Designing a small binder for the citrate lyase acyl carrier protein of Mesoplasma

The binder covers a mostly helical surface of this carrier protein, where glycine, alanine and larger nonpolar side chains lie among charged ones. It has 67 residues and meets the target through its first two helices. All structures and changes in binding here come from computation, with nothing measured.

Target sequence: MKITKKAMAGSVESGDILVTLEPSTTDKLDIVLTSTFDKQYHKNILDVAEQQLAALNITSGKVILNDQGALPGAIRARIITAVDRMGDAQ

Starting binder: MTQKEKIVIAKIMDEIHDRYPNDPNVKRMFKAFDAEDLEELKEIAVEIAKIDPELGKEFLDAVKAIQ

Predicted starting complex, target first:
């Protein structure tokens, strides 16, 4: 499935992650992460996001993650909700 | 849990997170969700129902449906 519309879930508050989905001109999945954690932890966040997007069969588009210390389960939930909102926003 | 079941649970959890961001059950529920711990999710849903009966019942019903 491609990201066909802009959608968002979450916030930039402490303990949350803001997930923004944008259509892309490429056929690639681009994940851009901003986080308050050290770069060492960035891989953990990206791994969770990549796994969850793959489980949702997202293959192309831009995913912008602004993390403020979200737990892995919160990252998954916000990604799931953003993708669901993309379908609803038709 | 299946991916379809996770979608249902995640949408409810996100609503709980939005309404009660500082409630200690928010961290509990995301840890339980990531671990796929259905019994813990049921316990948390009961606790949420004490502050928001409608949303807590929705959460509990969704978790029970997975069994």
């Amino acid at each position: 499935m491609k990201i066909t519309k802009k959608a968002m879930a979450g916030s930039v508050e402490s303990g949350d992650i803001l997930v923004t989905l944008e259509p892309s001109t490429t056929d690639k999945l681009d994940i851009v992460l901003t986080s308050t954690f050290d770069k060492q932890y960035h891989k953990n966040i990206l791994d969770v996001a990549e796994q969850q997007l793959a489980a949702l069969n997202i293959t192309s588009g831009k995913v912008i993650l602004n993390d403020q210390g979200a737990l892995p389960g919160a990252i998954r939930a916000r990604i799931i909700t953003a993708v669901d909102r993309m379908g609803d926003a038709q | 849990m299946t991916q379809k079941e996770k979608i249902v649970i995640a949408k409810i959890m996100d609503e709980i997170h939005d309404r009660y961001p500082n409630d200690p059950n928010v961290k509990r529920m995301f840890k339980a969700f990531d671990a796929e711990d259905l019994e813990e999710l049921k316990e948390i849903a009961v606790e949420i129902a004490k502050i928001d009966p409608e949303l807590g019942k929705e959460f509990l019903d969704a978790v029970k449906a997975i069994q």

Every swap is in the binder. Each mutant is built on the running best, initially the starting design, and compared with it.

How does predicted affinity change with A10I and F30N?

Result: It falls sharply, and no reliable complex emerges. Binder A10 had rested against target A77 and I80, and binder F30 against G73, A74 and A77. Isoleucine may crowd the first spot, while polar asparagine may cover the second poorly. Either swap could be responsible.

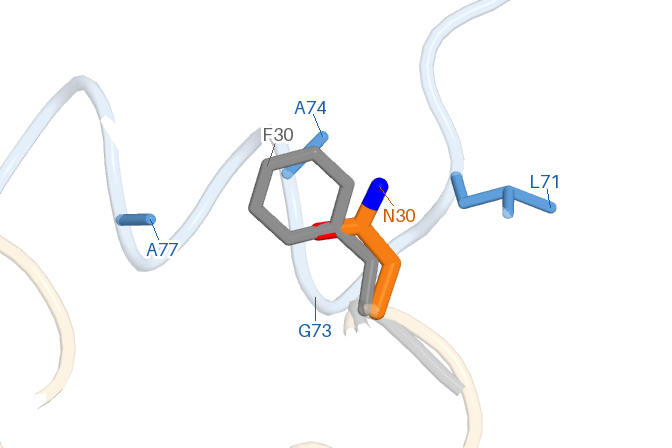
F30N overlaid on the earlier pose near target L71, G73, A74 and A77, with the old side chain gray, the new one orange and target residues blue. In every panel, a dashed line is a polar contact in that particular model; only those that persist from model to model count as bonds in the text.

Do D18E and D34V compromise binding?

Result: Yes, predicted binding is badly compromised, with no dependable pose. Binder D18 had formed a salt bridge with target R78, and binder D34 another with R76 while touching P72 and G73. Glutamate keeps its charge but reaches farther, and valine cannot form a salt bridge, so both pairings may suffer.

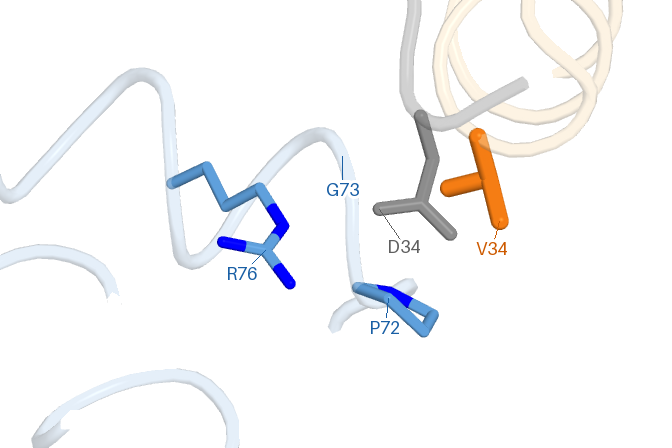
D34V beside target P72, G73 and R76.

True or false: with H17K and F30V, the binder no longer binds as well as the running best?

Result: True, it is predicted to bind far less well, and its placement is uncertain. Binder H17 had touched target D16 and hydrogen-bonded to R78, which could repel a lysine. Valine at binder position 30 is nonpolar but perhaps too short to cover target G73 and A74.

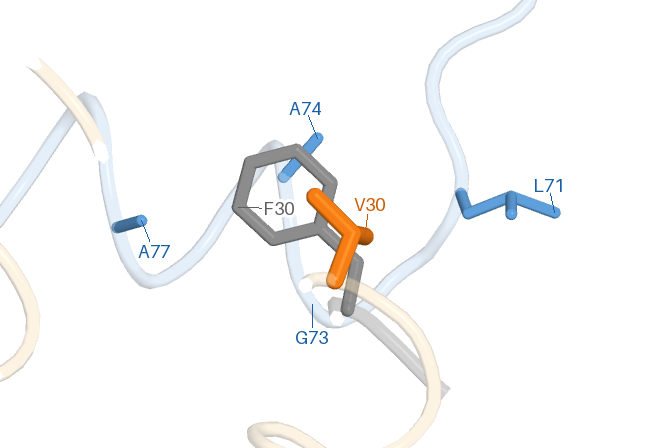
F30V beside target L71, G73, A74 and A77.

What consequence do A10Q and D14R have for binding?

Result: Predicted binding becomes much weaker, without a trustworthy pose. Binder D14 had touched target A77, paired with R78 and hydrogen-bonded to T81. Arginine would bring bulk and a like charge toward R78, while glutamine would need more room than binder A10 beside target A77 and I80.

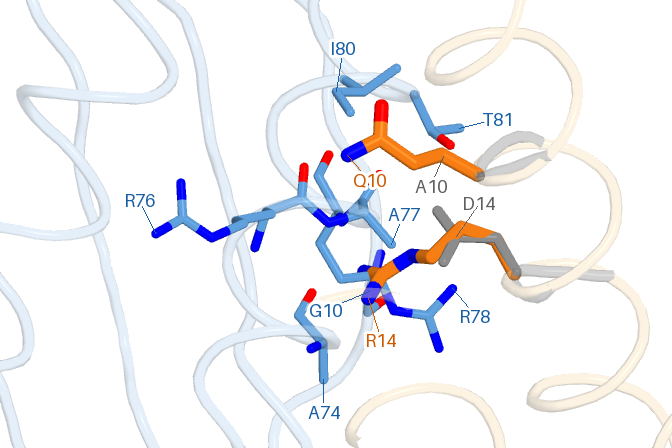
D14R and A10Q overlaid on the earlier pose near target A77, R78, I80 and T81.

What do K11R and D18E do to complex formation?

Result: It is predicted to be strongly disfavored. Binder R11 keeps lysine's salt bridge to target D84, adds one to D88 and touches T81, but approaches the positive R85. Binder E18 loses the bridge to R78, and binder D14 and H17 lose packing against A77 and R78, respectively. These costs seem to outweigh the extra ion pair.

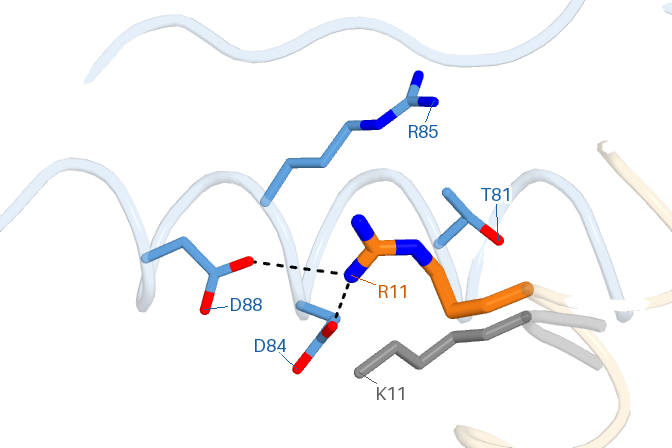
K11R among target T81, D84, R85 and D88.

Would the mutant with M13I and D34H bind better or worse than the running best?

Result: Worse, by prediction. Binder I13 settles against target A77, which methionine only grazed. Binder H34 still touches P72 and hydrogen-bonds to R76, but the salt bridge and the G73 contact are gone. Losing the charge pair is a plausible cause.

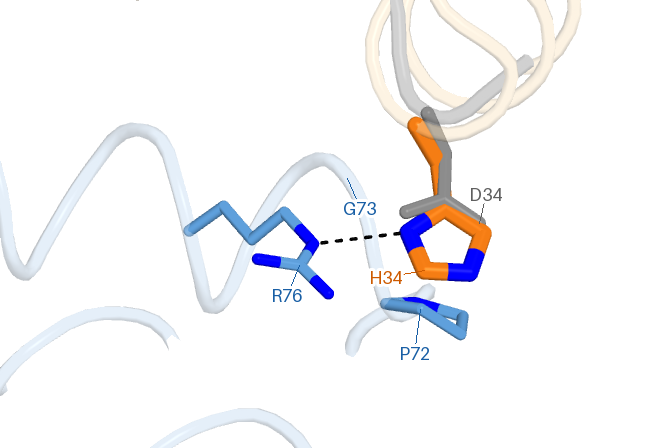
D34H beside target P72, G73 and R76.

How does predicted affinity respond to D14S and F30M?

Result: It rises, and this mutant becomes the running best. Binder S14 gives up the salt bridge to target R78 but makes a backbone hydrogen bond with that residue and retains a hydrogen bond to T81. Binder M30 still covers G73 and A74, trading A77 for L71, and binder A10 gains a backbone hydrogen bond with T81. A smaller serine and a flexible methionine may let the helices fit more snugly, though their contributions cannot be separated.

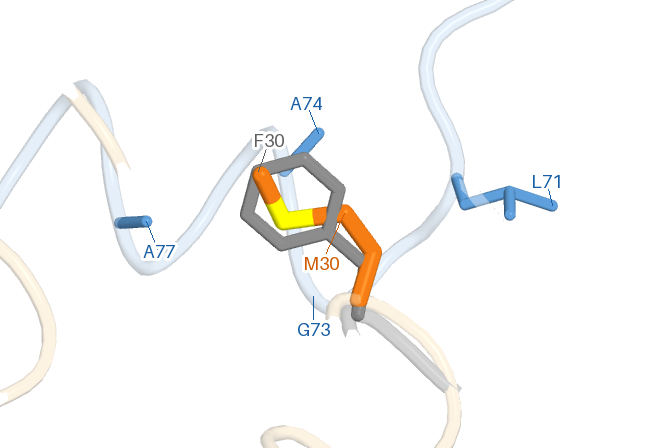
F30M beside target L71, G73, A74 and A77.

Is binding compromised by S14Y and H17Y?

Result: Yes, severely in the prediction, which yields no convincing complex. Binder S14 had nestled by target R78 and T81, where a tyrosine ring probably lacks room. The other tyrosine may be unable to reproduce the fit of binder H17 against target D16 and R78.

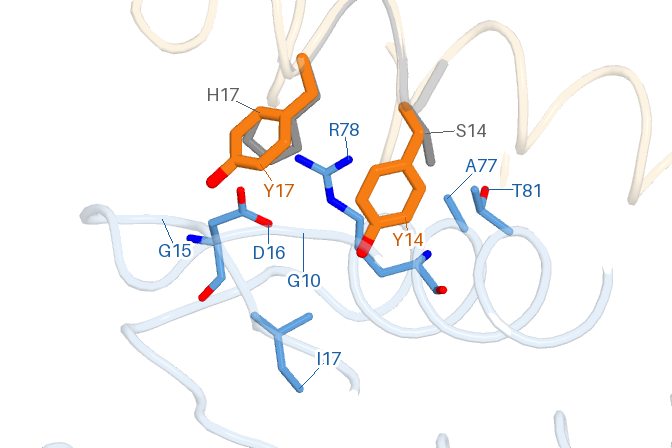
S14Y and H17Y overlaid on the earlier pose near target D16, R78 and T81.

True or false: with I7T and M13L, the binder binds less well than the running best?

Result: False, it is predicted to bind better, and both swaps are carried forward. Binder T7 touches target I80 and D84 as isoleucine did, and binder L13, like methionine, only brushes A77. Elsewhere, binder Q3 gains a hydrogen bond to target Q52, and binder F33 now lies against R76. The swapped residues' own contacts do not explain the gain, which may come from a small shift in seating.

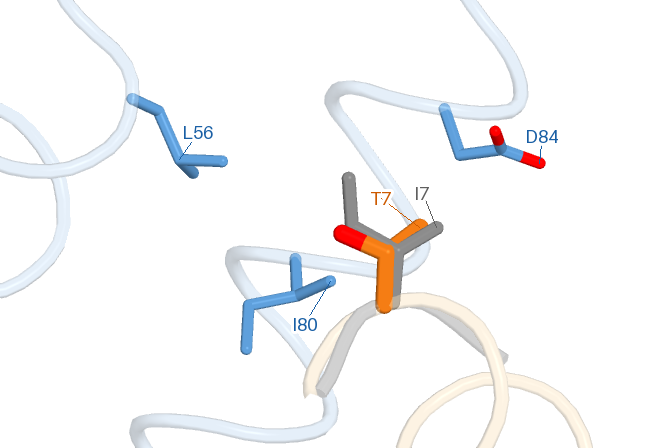
I7T beside target L56, I80 and D84.

What follows for binding from F33Y and D34T?

Result: Predicted binding weakens greatly, leaving no credible pose. Binder F33 had spanned target G73, R76, A77 and I80, a largely nonpolar patch that may not suit an added hydroxyl. Threonine also removes the charge that paired binder D34 with target R76.

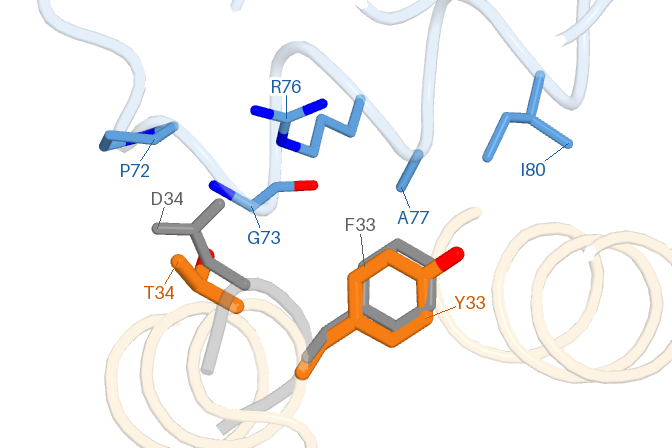
F33Y and D34T near target P72, G73, R76, A77 and I80.

How does complex formation fare with T7I and A10E?

Result: It is predicted to be heavily disfavored, with no clear placement. Isoleucine at binder position 7 was accommodated earlier beside target I80, so suspicion falls on A10E. Glutamate would push a larger, charged group against target A77 and I80, where alanine had fitted.

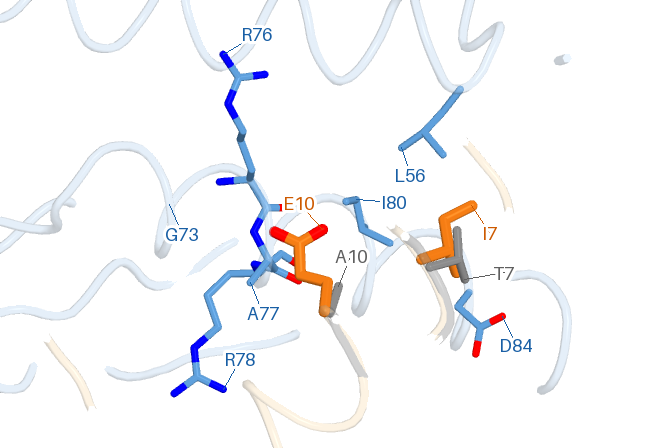
A10E and T7I overlaid on the earlier pose near target A77, I80 and D84.

Would the mutant with H17R and D34L bind better or worse than the running best?

Result: Far worse, in a prediction that settles on no firm pose. Arginine at binder position 17, like lysine earlier, would put a positive charge near target R78. Leucine cannot replace the salt bridge from binder D34 to target R76. Both swaps plausibly hurt.

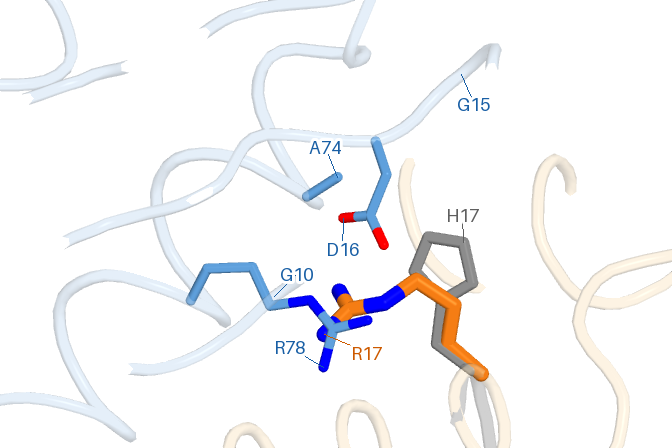
H17R overlaid on the earlier pose near target G15, D16 and R78.

What happens to predicted affinity with Q3R and L13P?

Result: It drops steeply. Binder R3 loses glutamine's hydrogen bond to target Q52 and its packing on L56, merely skimming A55 and N57. Binder P13 makes no lasting contact, and proline may distort the first helix. Binder A10 loses its backbone hydrogen bond with T81, and small gains at binder S14, M30 and D34 apparently fail to compensate.

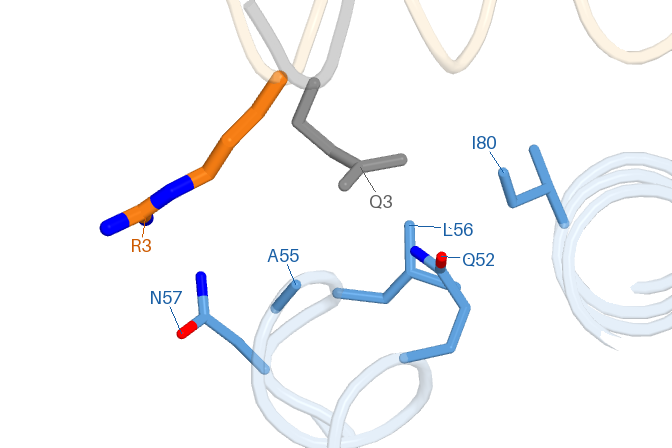
Q3R near target Q52, A55, L56 and N57.

Do S14W and D34L compromise binding?

Result: Yes, predicted binding suffers greatly, and the pose is unresolved. Tryptophan is probably too large for the place binder S14 occupies beside target R78 and T81. Leucine again removes the negative charge facing target R76.

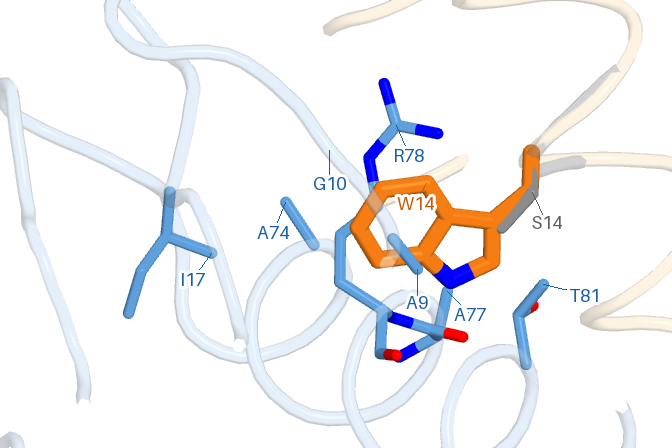
S14W overlaid on the earlier pose near target A77, R78 and T81.

True or false: with Q3E and F33Y, the binder no longer matches the running best?

Result: True, it is predicted to bind less well. Binder E3 loses the hydrogen bond to target Q52 and the L56 contact, only grazing Q52 and A55. Binder Y33 keeps G73 and A77 but lets go of R76 and I80, while binder D34 picks up G73. Since tyrosine permits a pose here, the earlier failure with F33Y probably owed something to D34T.

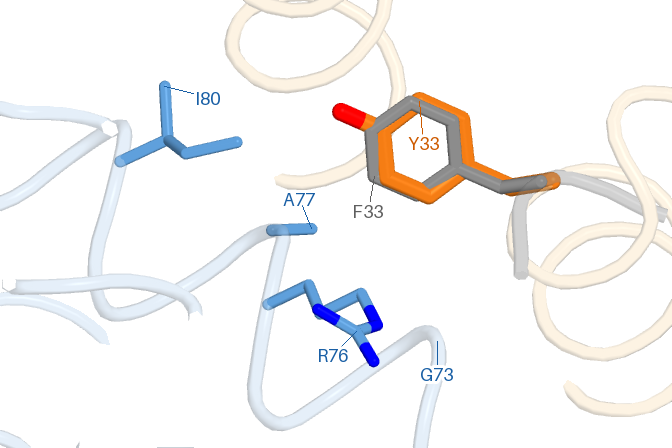
F33Y beside target G73, R76, A77 and I80.

What consequence do K11F and S14Y have for binding?

Result: Predicted binding becomes far weaker, and no reliable complex is found. Phenylalanine cannot keep the salt bridge from binder K11 to target D84, and tyrosine again brings bulk toward target R78 and T81.

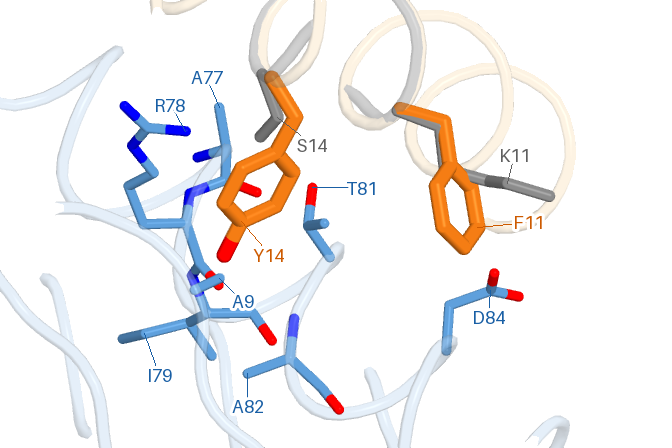
S14Y and K11F overlaid on the earlier pose near target R78, T81 and D84.

The best design overall carries I7T, M13L, D14S and F30M. It is predicted to bind far better than the start, and its interface is modelled with confidence.

Final binder: MTQKEKTVIAKILSEIHDRYPNDPNVKRMMKAFDAEDLEELKEIAVEIAKIDPELGKEFLDAVKAIQ

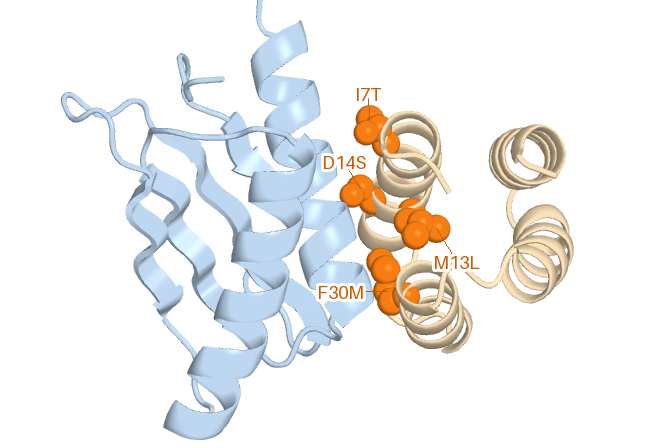
The whole final complex, with the target pale blue, the binder pale orange and the side chains that differ from the start as orange spheres.

What does this target want from a binder? Because the swaps came in pairs, each preference is an inference. The predictions favor small residues at the center of the first helix: binder A10 against target A77 and I80, and binder S14 by target R78 and T81. On the second helix they favor sizeable nonpolar side chains, with binder M30 over target L71, G73 and A74, and binder F33 across target G73, R76, A77 and I80.

Around that core, they favor salt bridges from binder K11 to target D84, binder D18 to target R78 and binder D34 to target R76. They also favor hydrogen bonds from binder H17 to target R78 and binder Q3 to target Q52. Binder T7 and L13 are favored as a pair, and binder K27 and K31, both touching target L71, remain untested.

The predictions argue against enlarging binder position 10, putting bulky residues at 14, shortening 30, placing lysine, arginine or tyrosine at 17, removing the charge at 34 or introducing proline at 13. Even the charge-preserving pair K11R and D18E fares poorly, suggesting that reach matters as well as charge.